# Minibinder design review: a Planctomycetales DUF4375 domain-containing protein

The target was a DUF4375 domain-containing protein from Planctomycetales.

Target sequence: MAFDPQTRLLAGSHRLAPLLNYAGFGYVPGCIEEGGYRVCGRFIAGDRVLELVYRWGLAEVNYSVGNLSMSHAEYMDRLGVADKSVFLSEQHDISCEGFDGLYADLRDYCSDFLAGDASEFAMLAQQRPYLRIIA

Starting binder sequence: PPGLTEREIEEIVEAYRRMLRHISPREAAVDLLDKYADKIDEADYDRLSALFRRARIEHRRARAQ

Predicted structure:
């Protein structure tokens, strides 16, 4: 059976859905693919978007609230929990694909994005980037 | 029909081991999977991911010595 990244992303989104649907997010599949090997999908609740990009597992995980955005790595780092993140600890292991680790991080660390007023998210998204410290 | 041969799998895993000296494990795996993407079926992906995991663990242990 041919490898099908769209099917893999859909199956992974179903594993995230209990948490995200409860928080009011609906899944919107598909986006433009680069040669068919890179697929994306979004969980959306109003102006809150969790974007998943699949390329041999979850390659990118991006959060936005309106015009403010962070990657999962940035969000976990700015929350001070990067060393505890299951998703980040498993990212080098392609067999994990990342969905279970992402579920754990969403449950444990992302309550402001999922259910809060996003004021913490906004504060973190506007923090000065790494480069300002070394310039 | 889609599917990697045993020889192709062995060659991919050996290339992965060499690439681990120079780039991250995920980067190495993605590069190799991309090169063979049109031949890789579901079973090949599952098998290669497991073999990459084993090679990565062995590589980490060798570096710790």
């Amino acid at each position: 059976m041919a490898f099908d990244p769209q099917t893999r992303l859909l199956a992974g989104s179903h594993r995230l859905a209990p948490l995200l649907n409860y928080a009011g997010f609906g899944y919107v599949p598909g986006c433009i693919e680069e040669g068919g090997y890179r697929v994306c999908g979004r969980f959306i609740a109003g102006d809150r978007v969790l974007e998943l990009v699949y390329r041999w597992g979850l390659a990118e995980v991006n959060y936005s609230v309106g015009n403010l955005s962070m990657s999962h790595a940035e969000y976990m780092d700015r929350l001070g929990v990067a060393d505890k993140s299951v998703f980040l600890s498993e990212q080098h292991d392609i067999s994990c694909e990342g969905f279970d680790g992402l579920y754990a991080d969403l449950r444990d660390y992302c309550s402001d994005f999922l259910a809060g007023d996003a004021s913490e998210f906004a504060m973190l998204a506007q923090q000065r980037p790494y480069l300002r410290i070394i310039a | 029909p889609p599917g990697l041969t045993e020889r192709e799998i062995e060659e991919i895993v050996e290339a992965y081991r060499r690439m681990l000296r120079h780039i991250s494990p995920r980067e190495a795996a993605v590069d190799l999977l991309d090169k063979y993407a049109d031949k890789i079926d579901e079973a090949d992906y599952d098998r290669l991911s497991a073999l990459f995991r084993r090679a990565r663990i062995e590589h980490r242990r060798a570096r710790a010595q």

All structures and binding outcomes here were predicted by computation, and none was measured.

## Round 1: Leu33→Ala, Asp34→Glu

Leu33→Ala and Asp34→Glu, placed in the starting binder, shifted predicted binding very unfavorably. Leu33 had packed against target Trp56 and Ile94, while Asp34 had formed a salt bridge with target Arg55 and a hydrogen bond to Trp56. The variant could not be placed reliably on the target. Alanine may have left a hydrophobic gap, or the longer glutamate may have misplaced the charge. Neither mutation was kept.

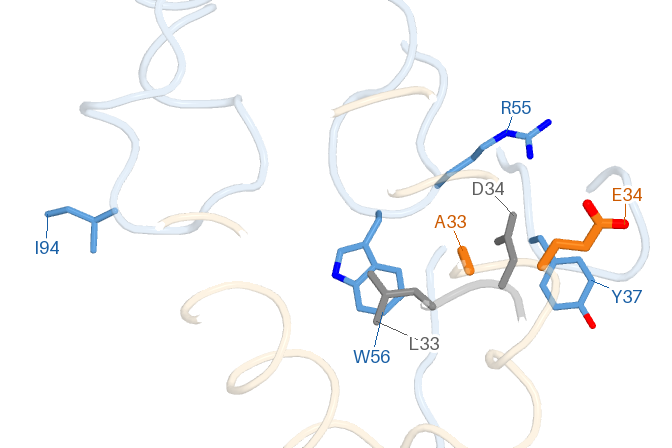
Leu33→Ala and Asp34→Glu near target Arg55, Trp56 and Ile94, with old side chains gray, new ones orange and target residues blue. These views use one predicted model apiece and draw its polar contacts as dashes; some don't hold up in repeat predictions, and the text doesn't count them.

## Round 2: Glu42→Asp, Tyr45→Leu, Ser49→Gln

Glu42→Asp, Tyr45→Leu and Ser49→Gln were together predicted to be detrimental to binding, and were dropped. All lay in the binder's third helix. Glu42 had held the target's N-terminus and paired with its Arg8. Tyr45 had rested on target Phe3, Arg8 and Trp56 and hydrogen-bonded to Glu97, and Ser49 had sat against target Ile94 and Ser95. No dependable binding arrangement emerged, so a lost ring at 45 or crowding at 49 remained only possible explanations.

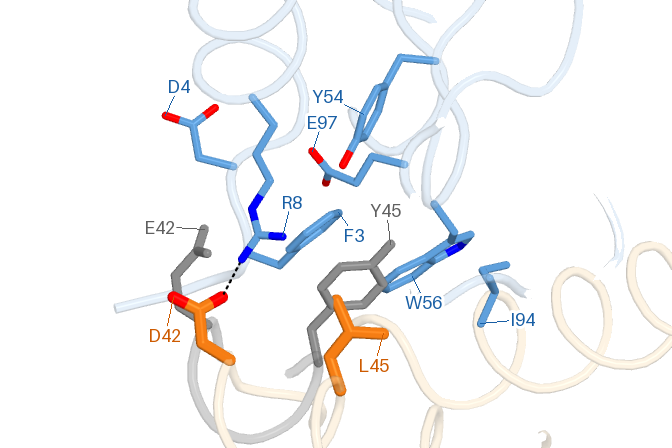
Tyr45→Leu and Glu42→Asp with target Phe3, Arg8, Trp56 and Glu97.

## Round 3: Ala37→Trp, Tyr45→Asp

Modeling suggested that Ala37→Trp with Tyr45→Asp greatly loosened binding, so the starting design remained the incumbent. Binder Ala37, in the second helix, had fitted against target Tyr37 and Trp56. Tryptophan may have been too large there, while aspartate at 45 replaced an aromatic ring with a negative charge, potentially near target Glu97. The model did not settle on a complex that could distinguish these causes.

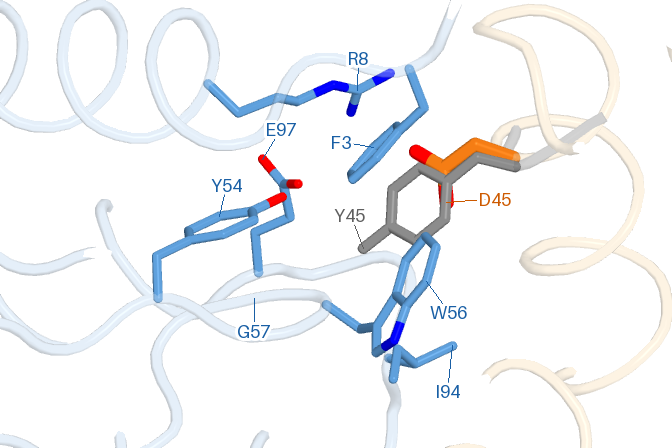
Tyr45→Asp, with the variant laid onto the earlier design's pose, near target Phe3, Trp56 and Glu97.

## Round 4: Arg60→Glu

Predicted binding after Arg60→Glu was stronger, and this variant became the incumbent. Neither side chain at this third-helix position made a persistent contact with the target, and binder Leu33 lost its packing against target Ile94. The contacts did not explain the gain, though the charge reversal might have acted at a distance or within the binder.

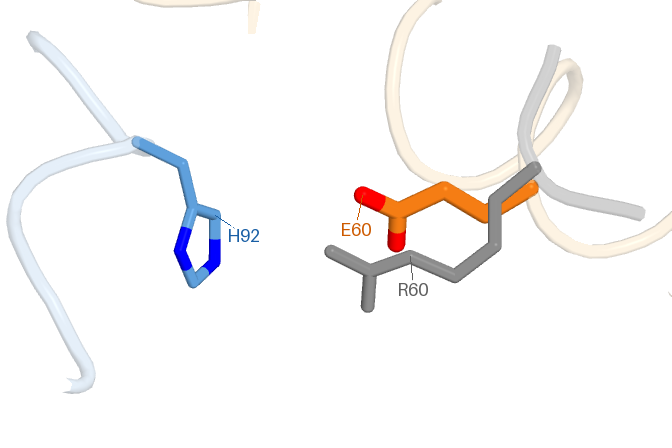
Arg60→Glu shown with target His92.

## Round 5: Asp41→Met

With Asp41→Met, predicted affinity was essentially preserved. Asp41, in the loop before the binder's third helix, had only grazed the target's first three residues. Methionine packed against target Met1 and Ala2, and binder Ile40 gained a backbone hydrogen bond with target Phe3. These additions at a possibly flexible terminus brought no clear benefit, and the incumbent stood.

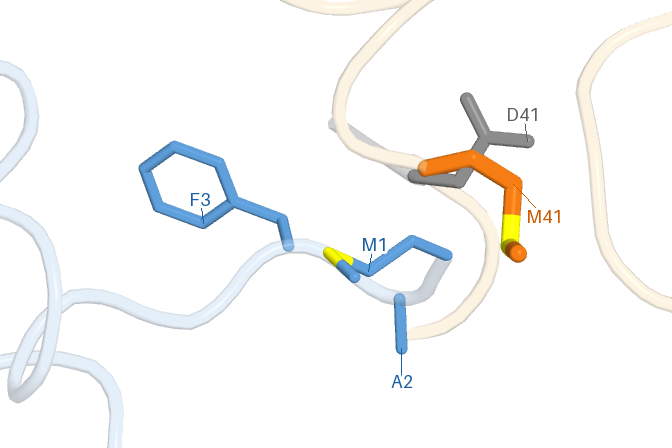
Asp41→Met beside target Met1, Ala2 and Phe3.

## Round 6: Phe52→Arg

Phe52→Arg shifted predicted binding unfavorably and was discarded. Both side chains reached target Ile94 from the third helix, but with arginine, binder Ser49 lost contact with Ile94 and binder Arg26 lost its hydrogen bond to the backbone of target Trp56. A flexible, charged residue probably supported this hydrophobic patch less well than a phenyl ring.

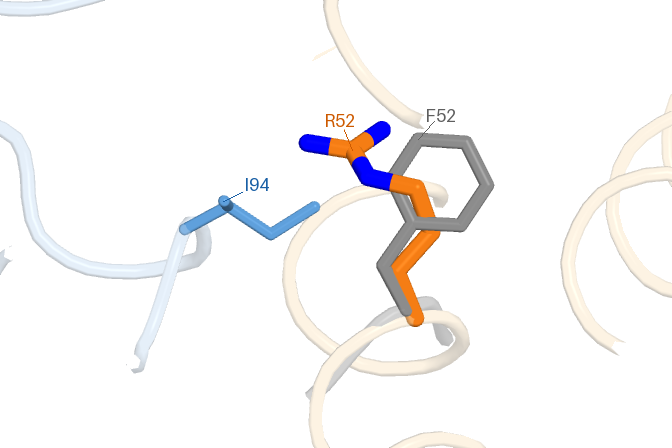
Phe52→Arg next to target Ile94.

## Round 7: Asp41→Glu, Glu42→His

Asp41→Glu with Glu42→His was predicted to be roughly neutral for binding, and the incumbent stayed. Glu41 packed against target Met1. His42 gave up the salt bridge with target Arg8 and the backbone bond with Met1, but hydrogen-bonded to Arg8, kept the bond to Asp4's backbone and packed along Phe3, Asp4, Thr7 and Arg8. Binder Ile40 also engaged target Phe3. The new contacts apparently offset the lost charge pair.

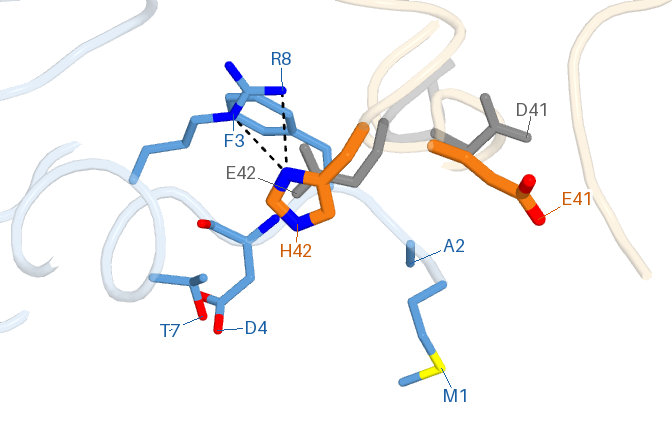
Asp41→Glu and Glu42→His with target Met1, Phe3, Asp4, Thr7 and Arg8.

## Round 8: Asp41→Ile, Glu42→Lys

The modeled complex suggested that Asp41→Ile with Glu42→Lys loosened binding severely, and both were dropped. Ile41 packed against target Met1, but Lys42 put a positive charge beside target Arg8, where there had been a salt bridge. Binder Asp46 also lost its bridge to Arg8, and binder Tyr45 traded its hydrogen bond to target Glu97 for one to Ile94's backbone. Repulsion was the likeliest cause, although lysine was not tested alone.

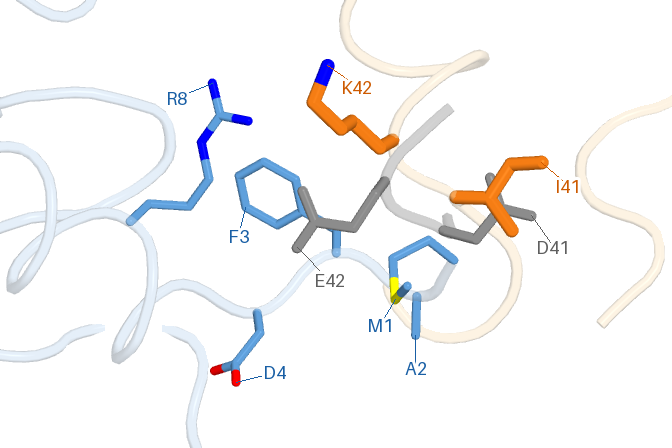
Asp41→Ile and Glu42→Lys near target Met1 and Arg8.

## Round 9: Ala37→Val, Glu42→Asp

Computed binding after Ala37→Val and Glu42→Asp was stronger, and both entered the incumbent. Valine offered more hydrophobic surface to the same target residues, Tyr37 and Trp56. Asp42 kept the salt bridge with target Arg8 and the backbone bond with Met1, while releasing Phe3 and Asp4. Binder Val30 gained contact with target Trp56 as Ile40 lost it, and binder Leu33 returned to target Ile94. Either mutation could have supplied the gain, and the result made Asp42 a less likely culprit in round 2.

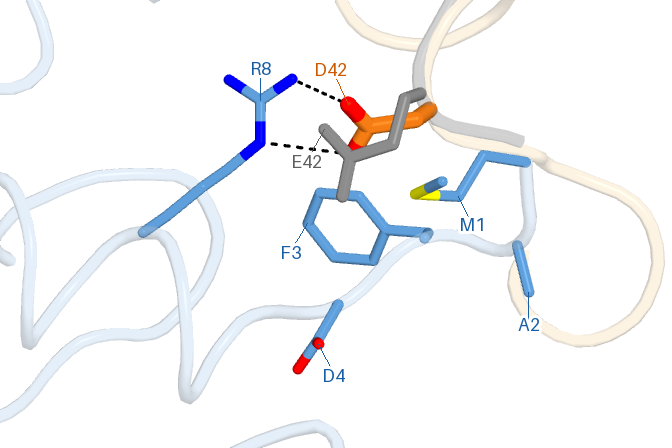
Glu42→Asp with target Met1, Phe3, Asp4 and Arg8.

## Round 10: Tyr45→Phe, Ser49→Ala, Arg53→Tyr

Where Tyr45→Phe, Ser49→Ala and Arg53→Tyr were made, predicted affinity held about level. Phe45 lost the hydrogen bond to target Glu97 but packed against Phe3, Arg8, Trp56, Ile94 and Glu97. Ala49 kept serine's contacts with target Ile94 and Ser95, while Tyr53 still touched target Asp93 without arginine's salt bridge. Added packing may have balanced the lost polar bonds. The incumbent was unchanged.

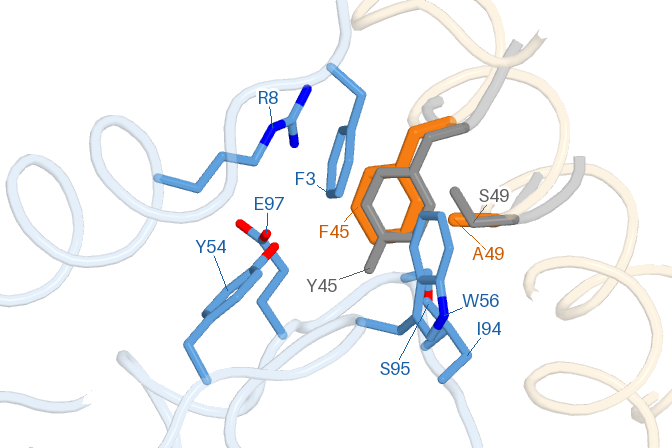
Tyr45→Phe and Ser49→Ala with target Phe3, Trp56, Ile94, Ser95 and Glu97.

## Round 11: Asp41→Thr, Tyr45→Phe, Arg56→Trp

Asp41→Thr, Tyr45→Phe and Arg56→Trp shifted predicted binding favorably, and all three were carried forward. Thr41 packed against target Met1, and Phe45 again exchanged the Glu97 hydrogen bond for broader packing. The binder's new Trp56, in the third helix, lay against target His92 as arginine had, but without the salt bridge to Asp93. Binder Ile40 gained a backbone bond with target Phe3 and regained contact with target Trp56. Aromatic packing on His92 may have helped, but no mutation could be credited individually.

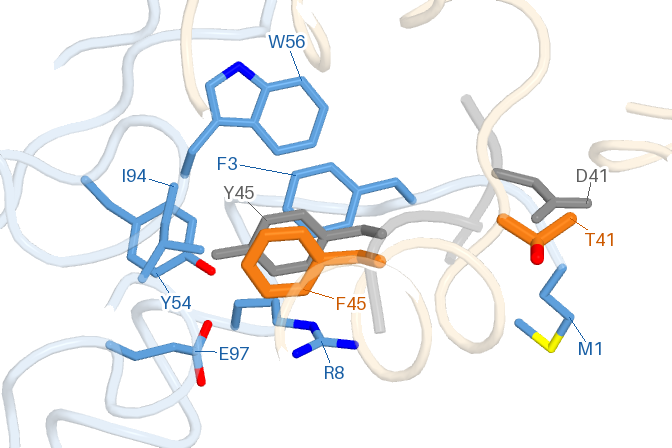
Tyr45→Phe and Asp41→Thr with target Met1, Phe3, Arg8, Trp56 and Ile94.

## Round 12: Asp42→Trp

Applied to the incumbent, Asp42→Trp was predicted to be detrimental to binding and was not kept. Tryptophan packed against target Met1, Phe3 and Arg8, but lost the Arg8 salt bridge and the backbone bonds with Met1 and Arg8. Hydrogen bonds from binder Asp38 to target Tyr37 and binder Ile40 to target Phe3 also disappeared. Although binder Arg26 gained contacts around target Ile94, bulk seemed a poor substitute for this polar network.

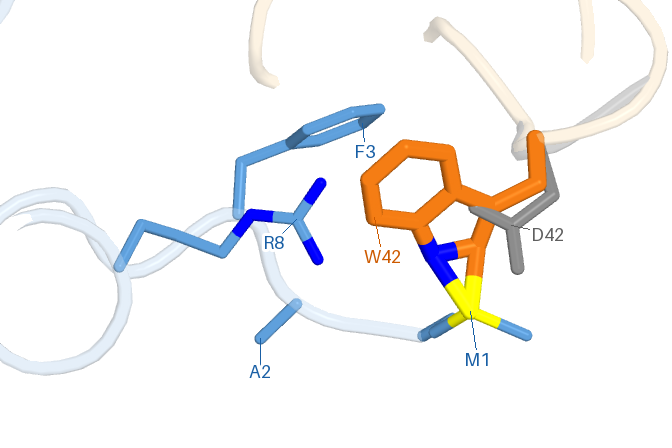
Asp42→Trp, with the old binder laid onto the new pose, near target Met1, Phe3 and Arg8.

## Round 13: Asp34→Gln, Asp42→Ser

The model suggested that Asp34→Gln with Asp42→Ser loosened binding, so the incumbent remained. Gln34 still hydrogen-bonded to target Trp56, and Ser42 to target Met1 and Arg8, but the salt bridges with Arg55 and Arg8 were both gone. Binder Asp38 also lost its bond to target Tyr37. Neutral side chains probably complemented the two arginines less well, though the loss could not be apportioned between the sites.

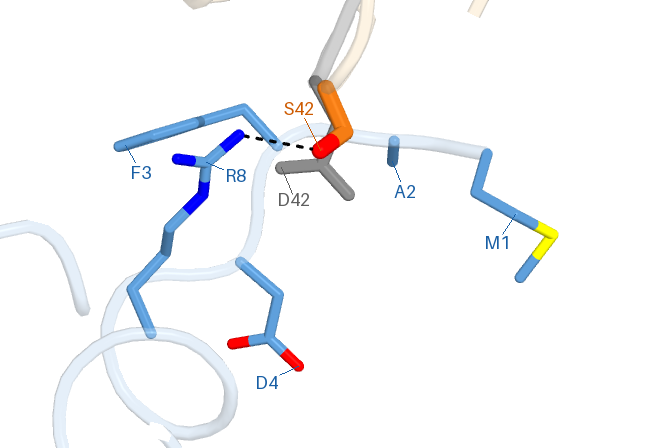
Asp42→Ser beside target Met1 and Arg8.

## Round 14: Pro25→His

Predicted binding after Pro25→His was weaker, and proline was retained. Pro25, at the start of the second helix, had packed against target His92. Histidine touched both His92 and Asp93 and hydrogen-bonded to the backbones of target His92 and Ile94. These extra contacts did not account for the decline; proline's rigidity may have helped shape the helix.

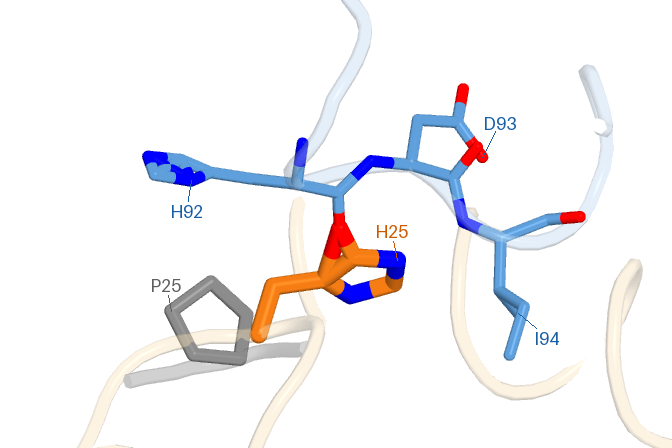
Pro25→His with target His92, Asp93 and Ile94.

## Round 15: Pro1→Trp, Ile40→Trp, Asp46→Tyr

With Pro1→Trp, Ile40→Trp and Asp46→Tyr, predicted affinity fell steeply, and none was kept. Pro1 had touched target Ala2, Ile40 had linked to target Phe3 and packed against target Trp56, and Asp46 had paired with target Arg8. The variant's position on the target was uncertain. Crowding by the large rings and removal of the Asp46 charge were both plausible causes.

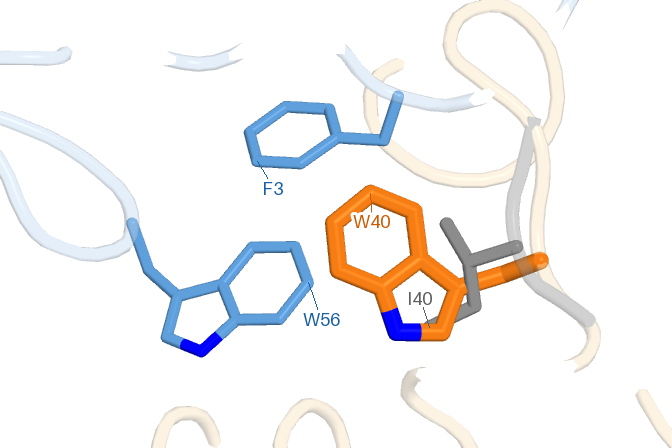
Ile40→Trp, with the variant laid onto the earlier design's pose, near target Phe3 and Trp56.

## Round 16: Asp34→Tyr, Asp42→Phe, Ser49→Gln

Asp34→Tyr, Asp42→Phe and Ser49→Gln shifted predicted binding very unfavorably and were discarded. They removed acids that had paired with target Arg55 and Arg8, and enlarged the residue facing target Ile94 and Ser95. No trustworthy complex was obtained. The result echoed the loss of these acids in round 13 and the use of Gln49 in round 2, without isolating either effect.

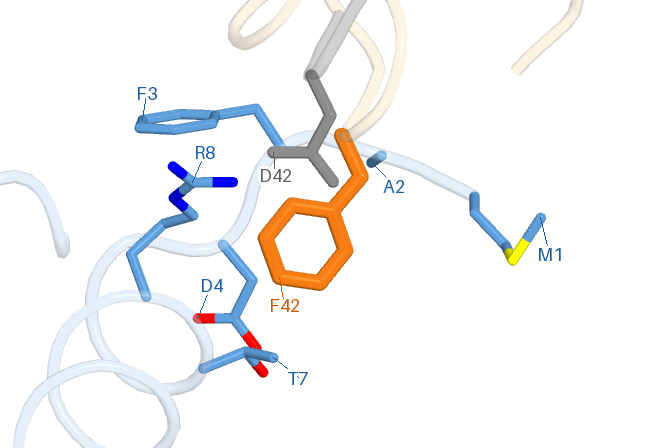
Asp42→Phe near target Met1, Phe3 and Arg8.

## Round 17: Val37→Ile

Val37→Ile was predicted to be about neutral for binding, and valine stayed. Isoleucine packed against the same target residues, Tyr37 and Trp56, while binder Asp38 lost its hydrogen bond to Tyr37. The site appeared to accommodate the extra carbon without benefiting from it.

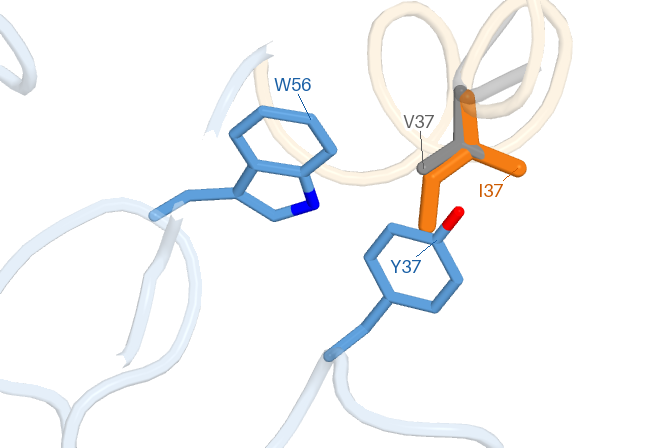
Val37→Ile against target Tyr37 and Trp56.

## The final design and the target's preferences

The best design was the one from round 11, carrying Ala37→Val, Asp41→Thr, Glu42→Asp, Tyr45→Phe, Arg56→Trp and Arg60→Glu. Its interface was modeled with confidence, and it was predicted to bind far better than the starting binder.

Final sequence: PPGLTEREIEEIVEAYRRMLRHISPREAAVDLLDKYVDKITDADFDRLSALFRRAWIEHERARAQ

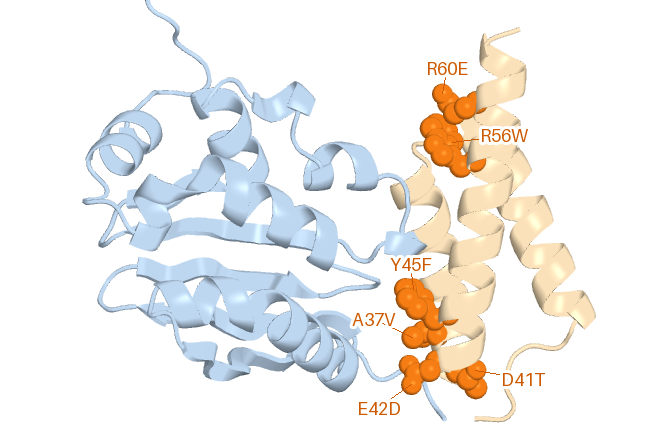
The whole final complex, with the target pale blue, the binder pale orange and side chains that differ from the start as orange spheres.

The predictions favored a hydrophobic core over target Trp56 and Ile94, built from binder Ala29, Val30, Leu33, Val37, Ile40 and an aromatic ring at 45. Valine and isoleucine served equally at 37, and serine or alanine fitted at 49. Phe52 and Pro25 were each preferred to the one replacement tried. Binder Trp56 against target His92 belonged to a favorable combination, and Glu60 helped without direct contact.

Around that core, the predictions favored acids facing the target's arginines: binder Asp34 for Arg55, and Asp42 and Asp46 for Arg8. Histidine at 42 was tolerated alongside Glu41, and position 41 accepted varied side chains. The clearest things to avoid were tryptophan at 42, arginine at 52 and histidine at 25. Evidence from combined mutations also argued against a positive charge beside target Arg8, removing both acids at 34 and 42, shrinking Leu33, losing the ring at 45, glutamine at 49 and tryptophan at 37 or 40.